The target is a bacterial ABM domain-containing protein: MYIVNVPIQIKEGFKEQFVAGIKENASHAQNDESGCLQFNVIQDSNDSNRIWVYEVYKDEAAFAAHQQSPHYLKFRGMSDEWRADTSAQGAGRGCANIWPPDDDWS

The starting binder is a nanobody, numbered sequentially along its chain: QVQLQESGGGLVQPGGSLRLSCAASGFIYNIPGIYWVRQAPEKGLEWVSTIVLDTDEAYYKDSVKGRFTVSRDNAKNTLYLQMNSLKPEDAAQYYCAKDDPDYDDYYSASFEGLYRGQGTQVTVSS

Co-folded model of the target and the binder:
Amino acid sequence: MYIVNVPIQIKEGFKEQFVAGIKENASHAQNDESGCLQFNVIQDSNDSNRIWVYEVYKDEAAFAAHQQSPHYLKFRGMSDEWRADTSAQGAGRGCANIWPPDDDWS
Amino acid sequence: QVQLQESGGGLVQPGGSLRLSCAASGFIYNIPGIYWVRQAPEKGLEWVSTIVLDTDEAYYKDSVKGRFTVSRDNAKNTLYLQMNSLKPEDAAQYYCAKDDPDYDDYYSASFEGLYRGQGTQVTVSS
């Protein structure tokens, strides 16, 4: 499995737009991509403008297919004005699963 | 590998129009989408529009929506950005760009890692 577990910082005043946009992206990923096993959009309880995404893909190729999808391309472009650039980069992208074993996931 | 080259920039008065071209070498249908991005002096790259090549759906930054239109000519392997009702704030170096699979800043607001051409300058002056 290929896991994405990263925070995204929302620019002050753009939370409603960002949350609506990422929910649309997540819904299409879960419904339209056979390689997307899970896509959670998670509110950080310590920062109202920080969202965590937890995404599980069959493999790296399935994640690459997500990045080439119409819903990703839409969200990637449109969300440019809604996000702050943060120092949280580099953590949580391309993670491997240790437990439960990959075969126990459905 | 698709190569991208922008052209069609120039000097225009406020309210004027320009059409930018993005010439692609190679078969453009193998690219899932193309961005138009721009860079004003002393600014970072800013997203302007996206065209999804599989569906022909186009998306625009709010400040250009209704004024800018993306189109394509598959016979010429070329994308266009039609810019109408130009304003001084639209003055920038314009690039067509695609995702670079070797550069992945998925969660950054930055477009600096995108593969792009050399750009074409748009100047708006009264």
């Amino acid at each position: 499995m290929y896991i994405v577990n990263v925070p995204i910082q929302i620019k002050e005043g753009f939370k409603e737009q960002f949350v609506a946009g990422i929910k649309e992206n997540a819904s299409h990923a879960q419904n339209d991509e056979s390689g997307c096993l899970q896509f959670n959009v998670i509110q950080d309880s310590n920062d109202s403008n920080r969202i965590w995404v937890y995404e599980v893909y069959k493999d790296e190729a399935a994640f690459a297919a997500h990045q080439q999808s119409p819903h990703y391309l839409k969200f990637r472009g449109m969300s440019d004005e809604w996000r702050a650039d943060t120092s949280a980069q580099g953590a949580g992208r391309g993670c491997a699963n240790i437990w439960p074993p990959d075969d126990d996931w459905s | 590998q698709v190569q991208l080259q922008e052209s069609g920039g120039g000097l225009v008065q406020p309210g004027g129009s320009l059409r930018l071209s993005c010439a692609a070498s190679g078969f453009i249908y193998n690219i899932p989408g193309i961005y138009w991005v721009r860079q004003a002096p002393e600014k970072g790259l800013e997203w302007v529009s996206t065209i999804v090549l599989d569906t022909d759906e186009a998306y625009y930054k709010d400040s250009v929506k209704g004024r800018f239109t993306v189109s394509r000519d598959n016979a010429k392997n070329t994308l266009y950005l039609q810019m109408n009702s130009l304003k001084p704030e639209d003055a920038a170096q314009y690039y067509c760009a695609k995702d670079d699979p070797d550069y992945d800043d998925y969660y950054s607001a930055s477009f600096e890692g995108l593969y792009r051409g050399q750009g074409t300058q748009v100047t708006v002056s009264s």

All structures and outcomes here are computed predictions, not laboratory measurements.

The first mutant, S108F, changes a CDR3 serine that only grazes target Arg76, Arg83 and Gln89. Predicted binding is essentially unchanged, and the starting design remains the incumbent, the best design so far. The new ring finds no firm contact, while binder Tyr107 stops packing against target Val6.

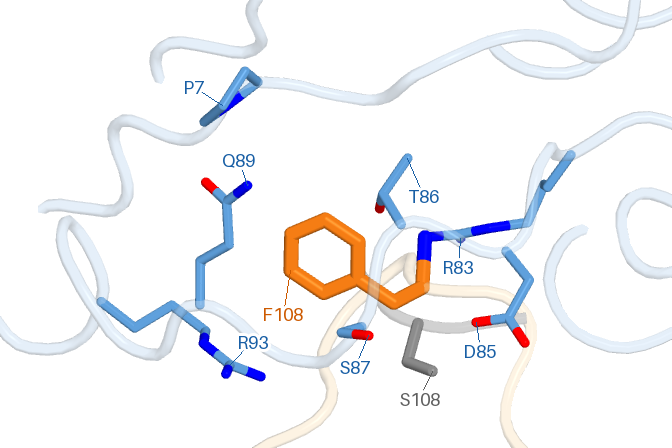
S108F near target Pro7, Arg83 and Ser87, with the old side chain gray, the new one orange and target residues blue. Only one of the repeated predictions is pictured each time, with dashes for its possible hydrogen bonds; the discussion ignores those that don't recur across predictions.

S108Y puts tyrosine at the same lightly engaged position. This mutant is about as likely to bind as the incumbent, by the model. Tyr108 rests against target Ile8 and Phe75, hydrogen-bonds to Asn25 and makes a backbone hydrogen bond to Arg83. These additions may be cancelled out nearby, where binder Ala109 loses its packing against target Arg83 and binder Ser110 its backbone bond to target Arg76.

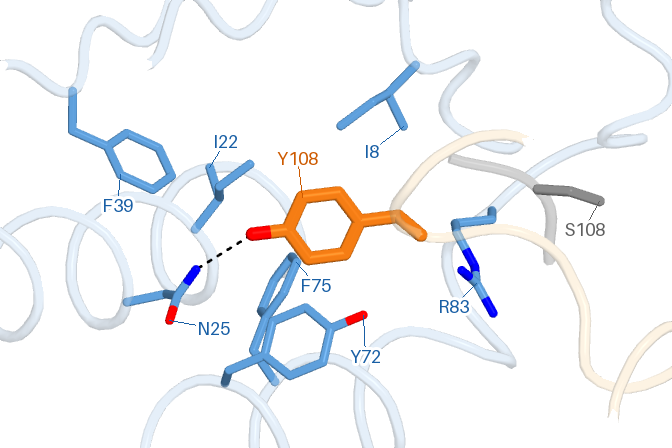
S108Y with target Ile8, Asn25, Phe75 and Arg83.

A109G removes the methyl group from a CDR3 residue lying against target Arg83. The edit is predicted to improve binding, and this mutant becomes the incumbent. Gly109 merely brushes target Asp80 and Arg83, so contacts do not explain the gain; glycine may let the loop settle more comfortably.

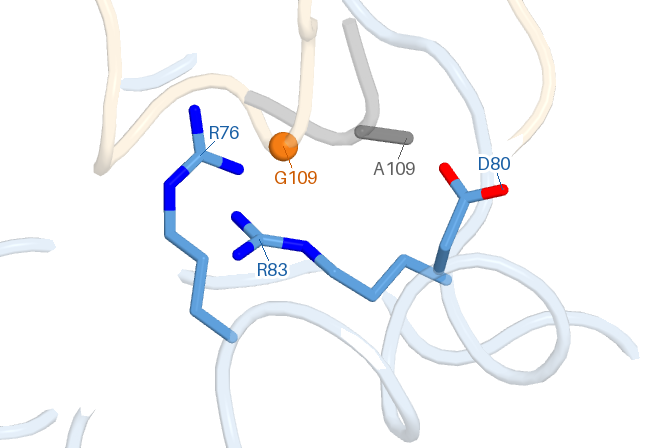
A109G beside target Arg76, Asp80 and Arg83.

F111E replaces a CDR3 ring that rests against target Arg76 and Asp80. The result is a large predicted loss. The binder cannot be placed reliably, so its new contacts are unknown. Glutamate probably sacrifices the ring's packing while bringing negative charge toward target Asp80.

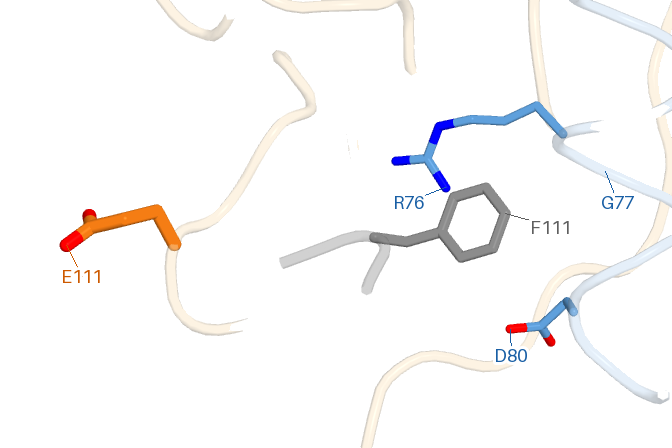
F111E laid onto the earlier pose, with target Arg76, Gly77 and Asp80.

Y35Q/Y107Q/S108P alters CDR1 Tyr35, which leans on target Arg76, along with loosely engaged Ser108 and its CDR3 neighbour Tyr107. The latter contacts target Val4, Val6, Phe63 and Arg93 and makes a backbone hydrogen bond to Arg83. The mutant is far less likely to bind, by the model. No dependable complex emerges; removing two rings and constraining the loop with proline could each contribute.

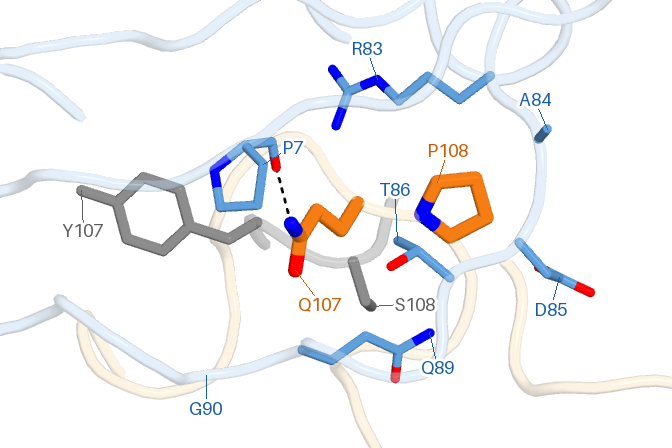
Y107Q/S108P with target Pro7, Arg83 and Gln89.

S108D/G109S/F111I changes two small CDR3 residues that skim target Arg83, plus the ring against target Arg76 and Asp80. It is predicted to weaken binding. Asp108 and Ser109 make only light contact. Ile111 keeps target Asp80, but neither it nor binder Tyr35 packs against Arg76, which may account for part of the loss.

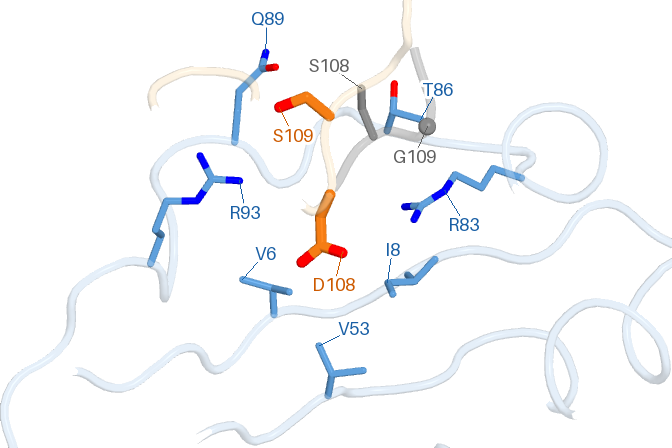
S108D/G109S near target Arg83, Thr86 and Arg93, with the old binder laid onto the new pose.

Y59R/Y106F edits CDR2 Tyr59, which lies across target Lys74 and Met78, and CDR3 Tyr106, which meets target Phe63, Tyr72 and Arg76. The pair gives a predicted loss. Phe106 gives up target Phe63 but adds Ile8, Phe75 and Arg83. Arg59 retains both partners, yet puts positive charge beside target Lys74, a plausible penalty.

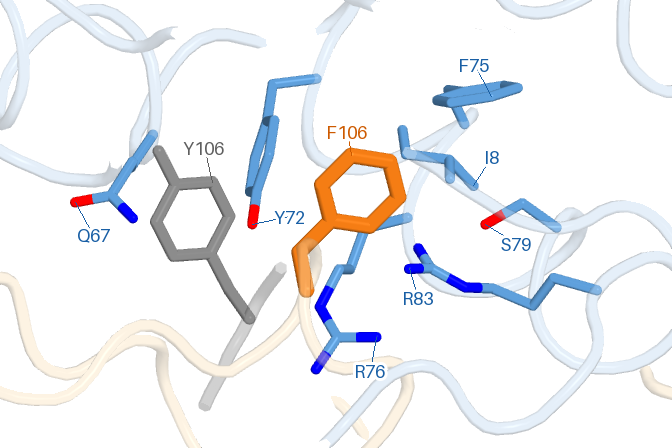
Y106F among target Ile8, Tyr72, Phe75 and Arg76.

Y59T shortens the CDR2 side chain spanning target Lys74 and Met78. It is predicted to impair binding. Thr59 reaches the lysine but not the methionine, suggesting that the ring's hydrophobic reach along this helix matters.

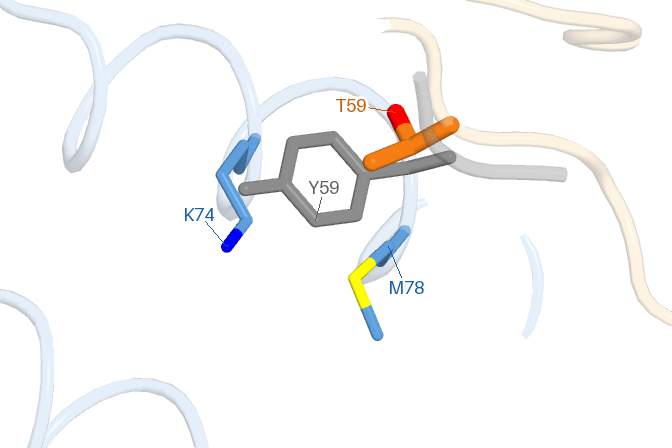
Y59T beside target Lys74 and Met78.

Y59R alone replaces the same tyrosine over target Lys74 and Met78. The predicted loss is large. Both contacts persist and binder Glu57 gains a salt bridge to Lys74, but the arginine sits near that like charge, and binder Val52 loses target Leu73. Repulsion is a likely cause. The milder result for Y59R/Y106F suggests that Phe106 partly compensates there.

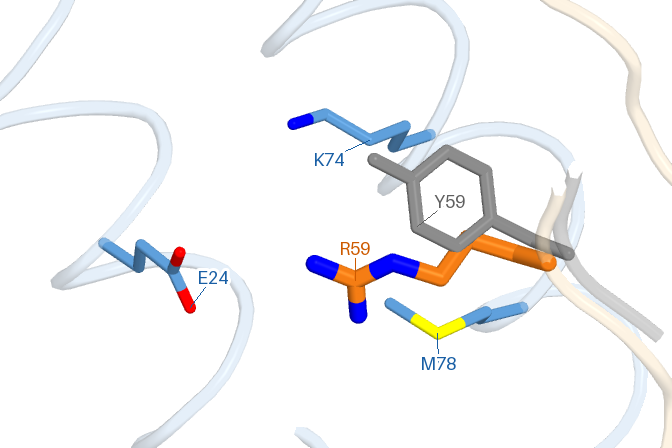
Y59R with target Glu24, Lys74 and Met78.

Y35F/D54S/Y103D edits all three CDRs. Tyr35 rests on target Arg76, Asp54 has no stable partner, and Tyr103 grazes target Arg93. The mutant is more likely to bind, by the model, and becomes the incumbent. Phe35 packs against both Leu73 and Arg76 of the target, Ser54 brushes target Pro70 as binder Thr55 settles against it, and Asp103 lightly touches Arg76. Added packing and an acid near arginine may both help, but no edit is isolated.

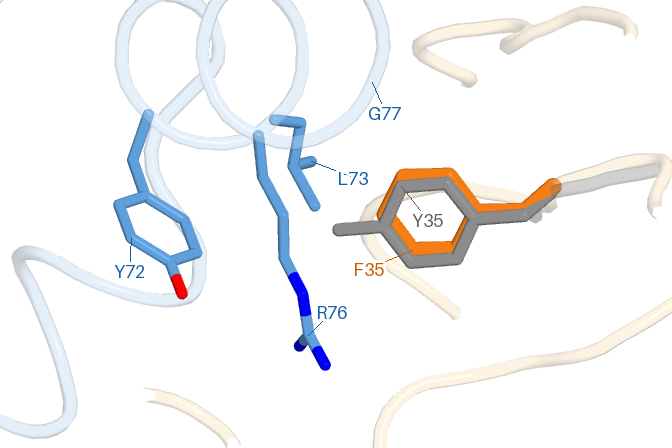
Y35F beside target Tyr72, Leu73 and Arg76.

Y59M/D104P/F111L replaces two rings, one over target Lys74 and Met78 and one against Arg76 and Asp80, and a CDR3 aspartate salt-bridged to target Arg93. It is predicted to weaken binding sharply. Met59 loses target Met78, Leu111 loses target Arg76, and Pro104 gives up the Arg93 interactions. The damage is probably shared.

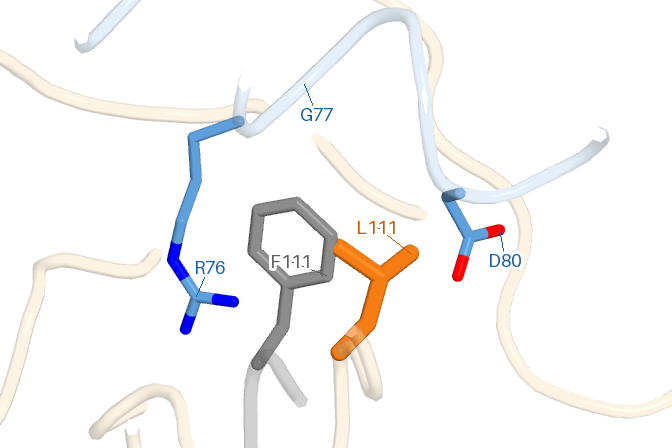
F111L with target Arg76, Gly77 and Asp80.

P32M/S108G changes a CDR1 proline against target Gln68 and the CDR3 serine that now skims target Arg83, Thr86 and Ala88. A predicted gain makes this mutant the incumbent. Met32 keeps the Gln68 contact, and Gly108 has little contact of its own. Elsewhere, binder Asn30 and Asp99 gain hydrogen bonds to target Gln68, and binder Pro101 meets target Ala64. The benefit may therefore come from how the loops sit, through either edit or both.

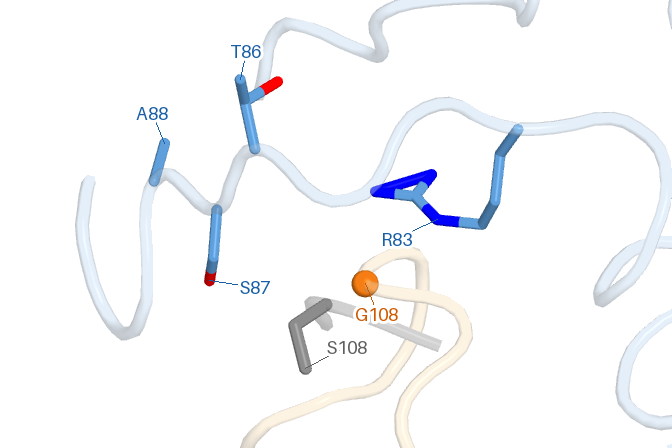
S108G near target Arg83, Thr86 and Ala88.

T50V/G108W alters CDR2 Thr50, in light contact with target Leu73 and Gly77, and the glycine beside target Arg83. The mutant is less likely to bind, by the model. Val50 remains marginal, while Trp108 reaches target Val6 and the binder shifts. The hydrogen bonds to target Gln68 and binder Thr55's contact with target Pro70 disappear, perhaps the price of fitting a bulky ring.

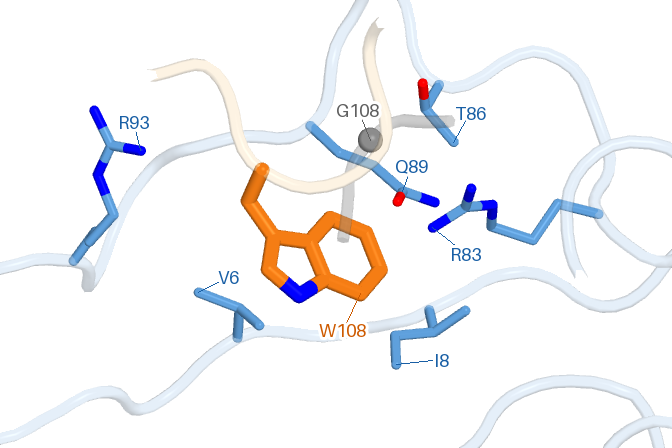
G108W near target Val6, Ile8 and Arg83, with the old binder laid onto the new pose.

Y106V/Y107T/G108Y rewrites a stretch of CDR3. In the incumbent, Tyr106 and Gly108 touch the target lightly, whereas Tyr107 contacts target Val6, hydrogen-bonds to Glu55 and makes a backbone bond to Arg83. The combination is predicted to impair binding severely. Tyr108 takes over the Arg83 bond and meets target Ile8 and Tyr72, while Val106 and Thr107 engage target Arg93 and Gln89, respectively. This apparently cannot make up for losing the Tyr107 side chain and the bonds to target Gln68.

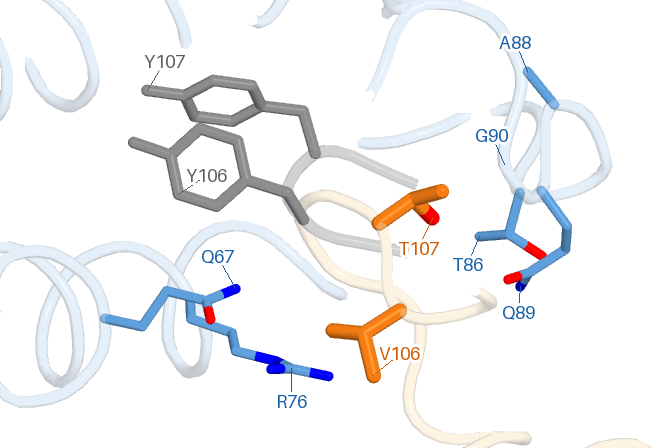
Y106V/Y107T near target Gln67, Arg76 and Gln89, with the old binder laid onto the new pose.

Y59W/P101H/Y106K replaces the tyrosine over target Lys74 and Met78, the CDR3 proline against target Ala64 and Gln68, and the tyrosine skimming target Phe63, Tyr72 and Arg76. A large predicted loss follows. Trp59 holds only the lysine, His101 has no lasting contact, and Lys106 just reaches target Arg93. Lost packing, together with the lost hydrogen bonds to Gln68, probably explains the result.

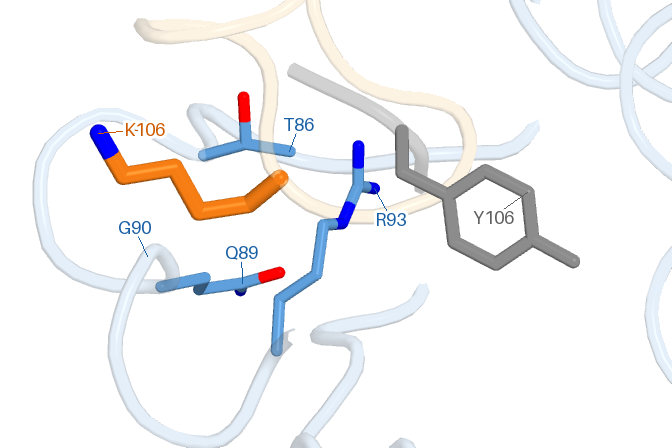
Y106K near target Thr86, Gln89 and Arg93, with the old binder laid onto the new pose.

F111L/E112R/G113D changes the ring against target Arg76 and Asp80 and two CDR3 neighbours without stable target contacts. The mutant is much less likely to bind, by the model. Leu111 engages Asp80 but not Arg76, Arg112 grazes target Asp85, and Asp113 stays unengaged. Binder framework residue Trp47 also loses its packing and backbone bond to Asp80. Ring removal is a plausible cause, though the charge changes may contribute.

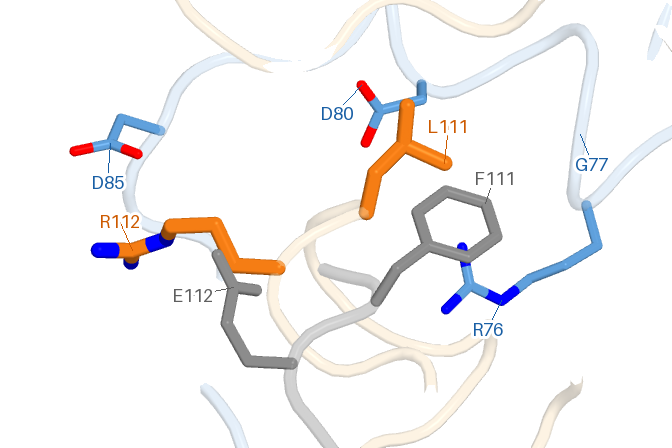
F111L/E112R with target Arg76, Asp80 and Asp85.

The best design overall carries P32M/Y35F/D54S/Y103D/S108G/A109G, a large predicted gain over the start: QVQLQESGGGLVQPGGSLRLSCAASGFIYNIMGIFWVRQAPEKGLEWVSTIVLSTDEAYYKDSVKGRFTVSRDNAKNTLYLQMNSLKPEDAAQYYCAKDDPDDDDYYGGSFEGLYRGQGTQVTVSS

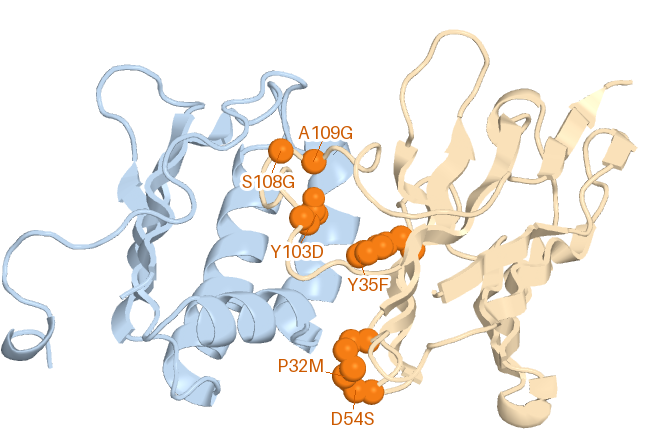
The final complex, with the target pale blue, the binder pale orange and side chains that differ from the start as orange spheres.

Against this target, the predictions favor aromatic side chains along the helical surface from Leu73 to Asp80. Binder Phe35 and Phe111 pack against target Arg76, Tyr59 spans target Lys74 and Met78, and Trp47 covers target Gly77, Met78 and Asp80. Binder Tyr107 supplies a ring and a hydrogen bond to the target's strands at Val6 and Glu55. Single edits support Tyr59 and Phe111 most directly; Phe35 and Tyr107 are tested only in combinations, and Trp47 is never varied.

Around this core, the favored design has polar partners for target Gln68 in Asn30 and Asp99, a proline at 101 against target Ala64, and salt bridges from Asp103 to target Arg76 and from Lys61 to target Glu81. Glycine is favored at binder position 109 and fits at 108, where large rings bring no predicted gain. The predictions argue against positive charge at binder position 59, against replacing the aromatics at 59, 107 or 111, and against new CDR3 contacts that come at the expense of existing ones.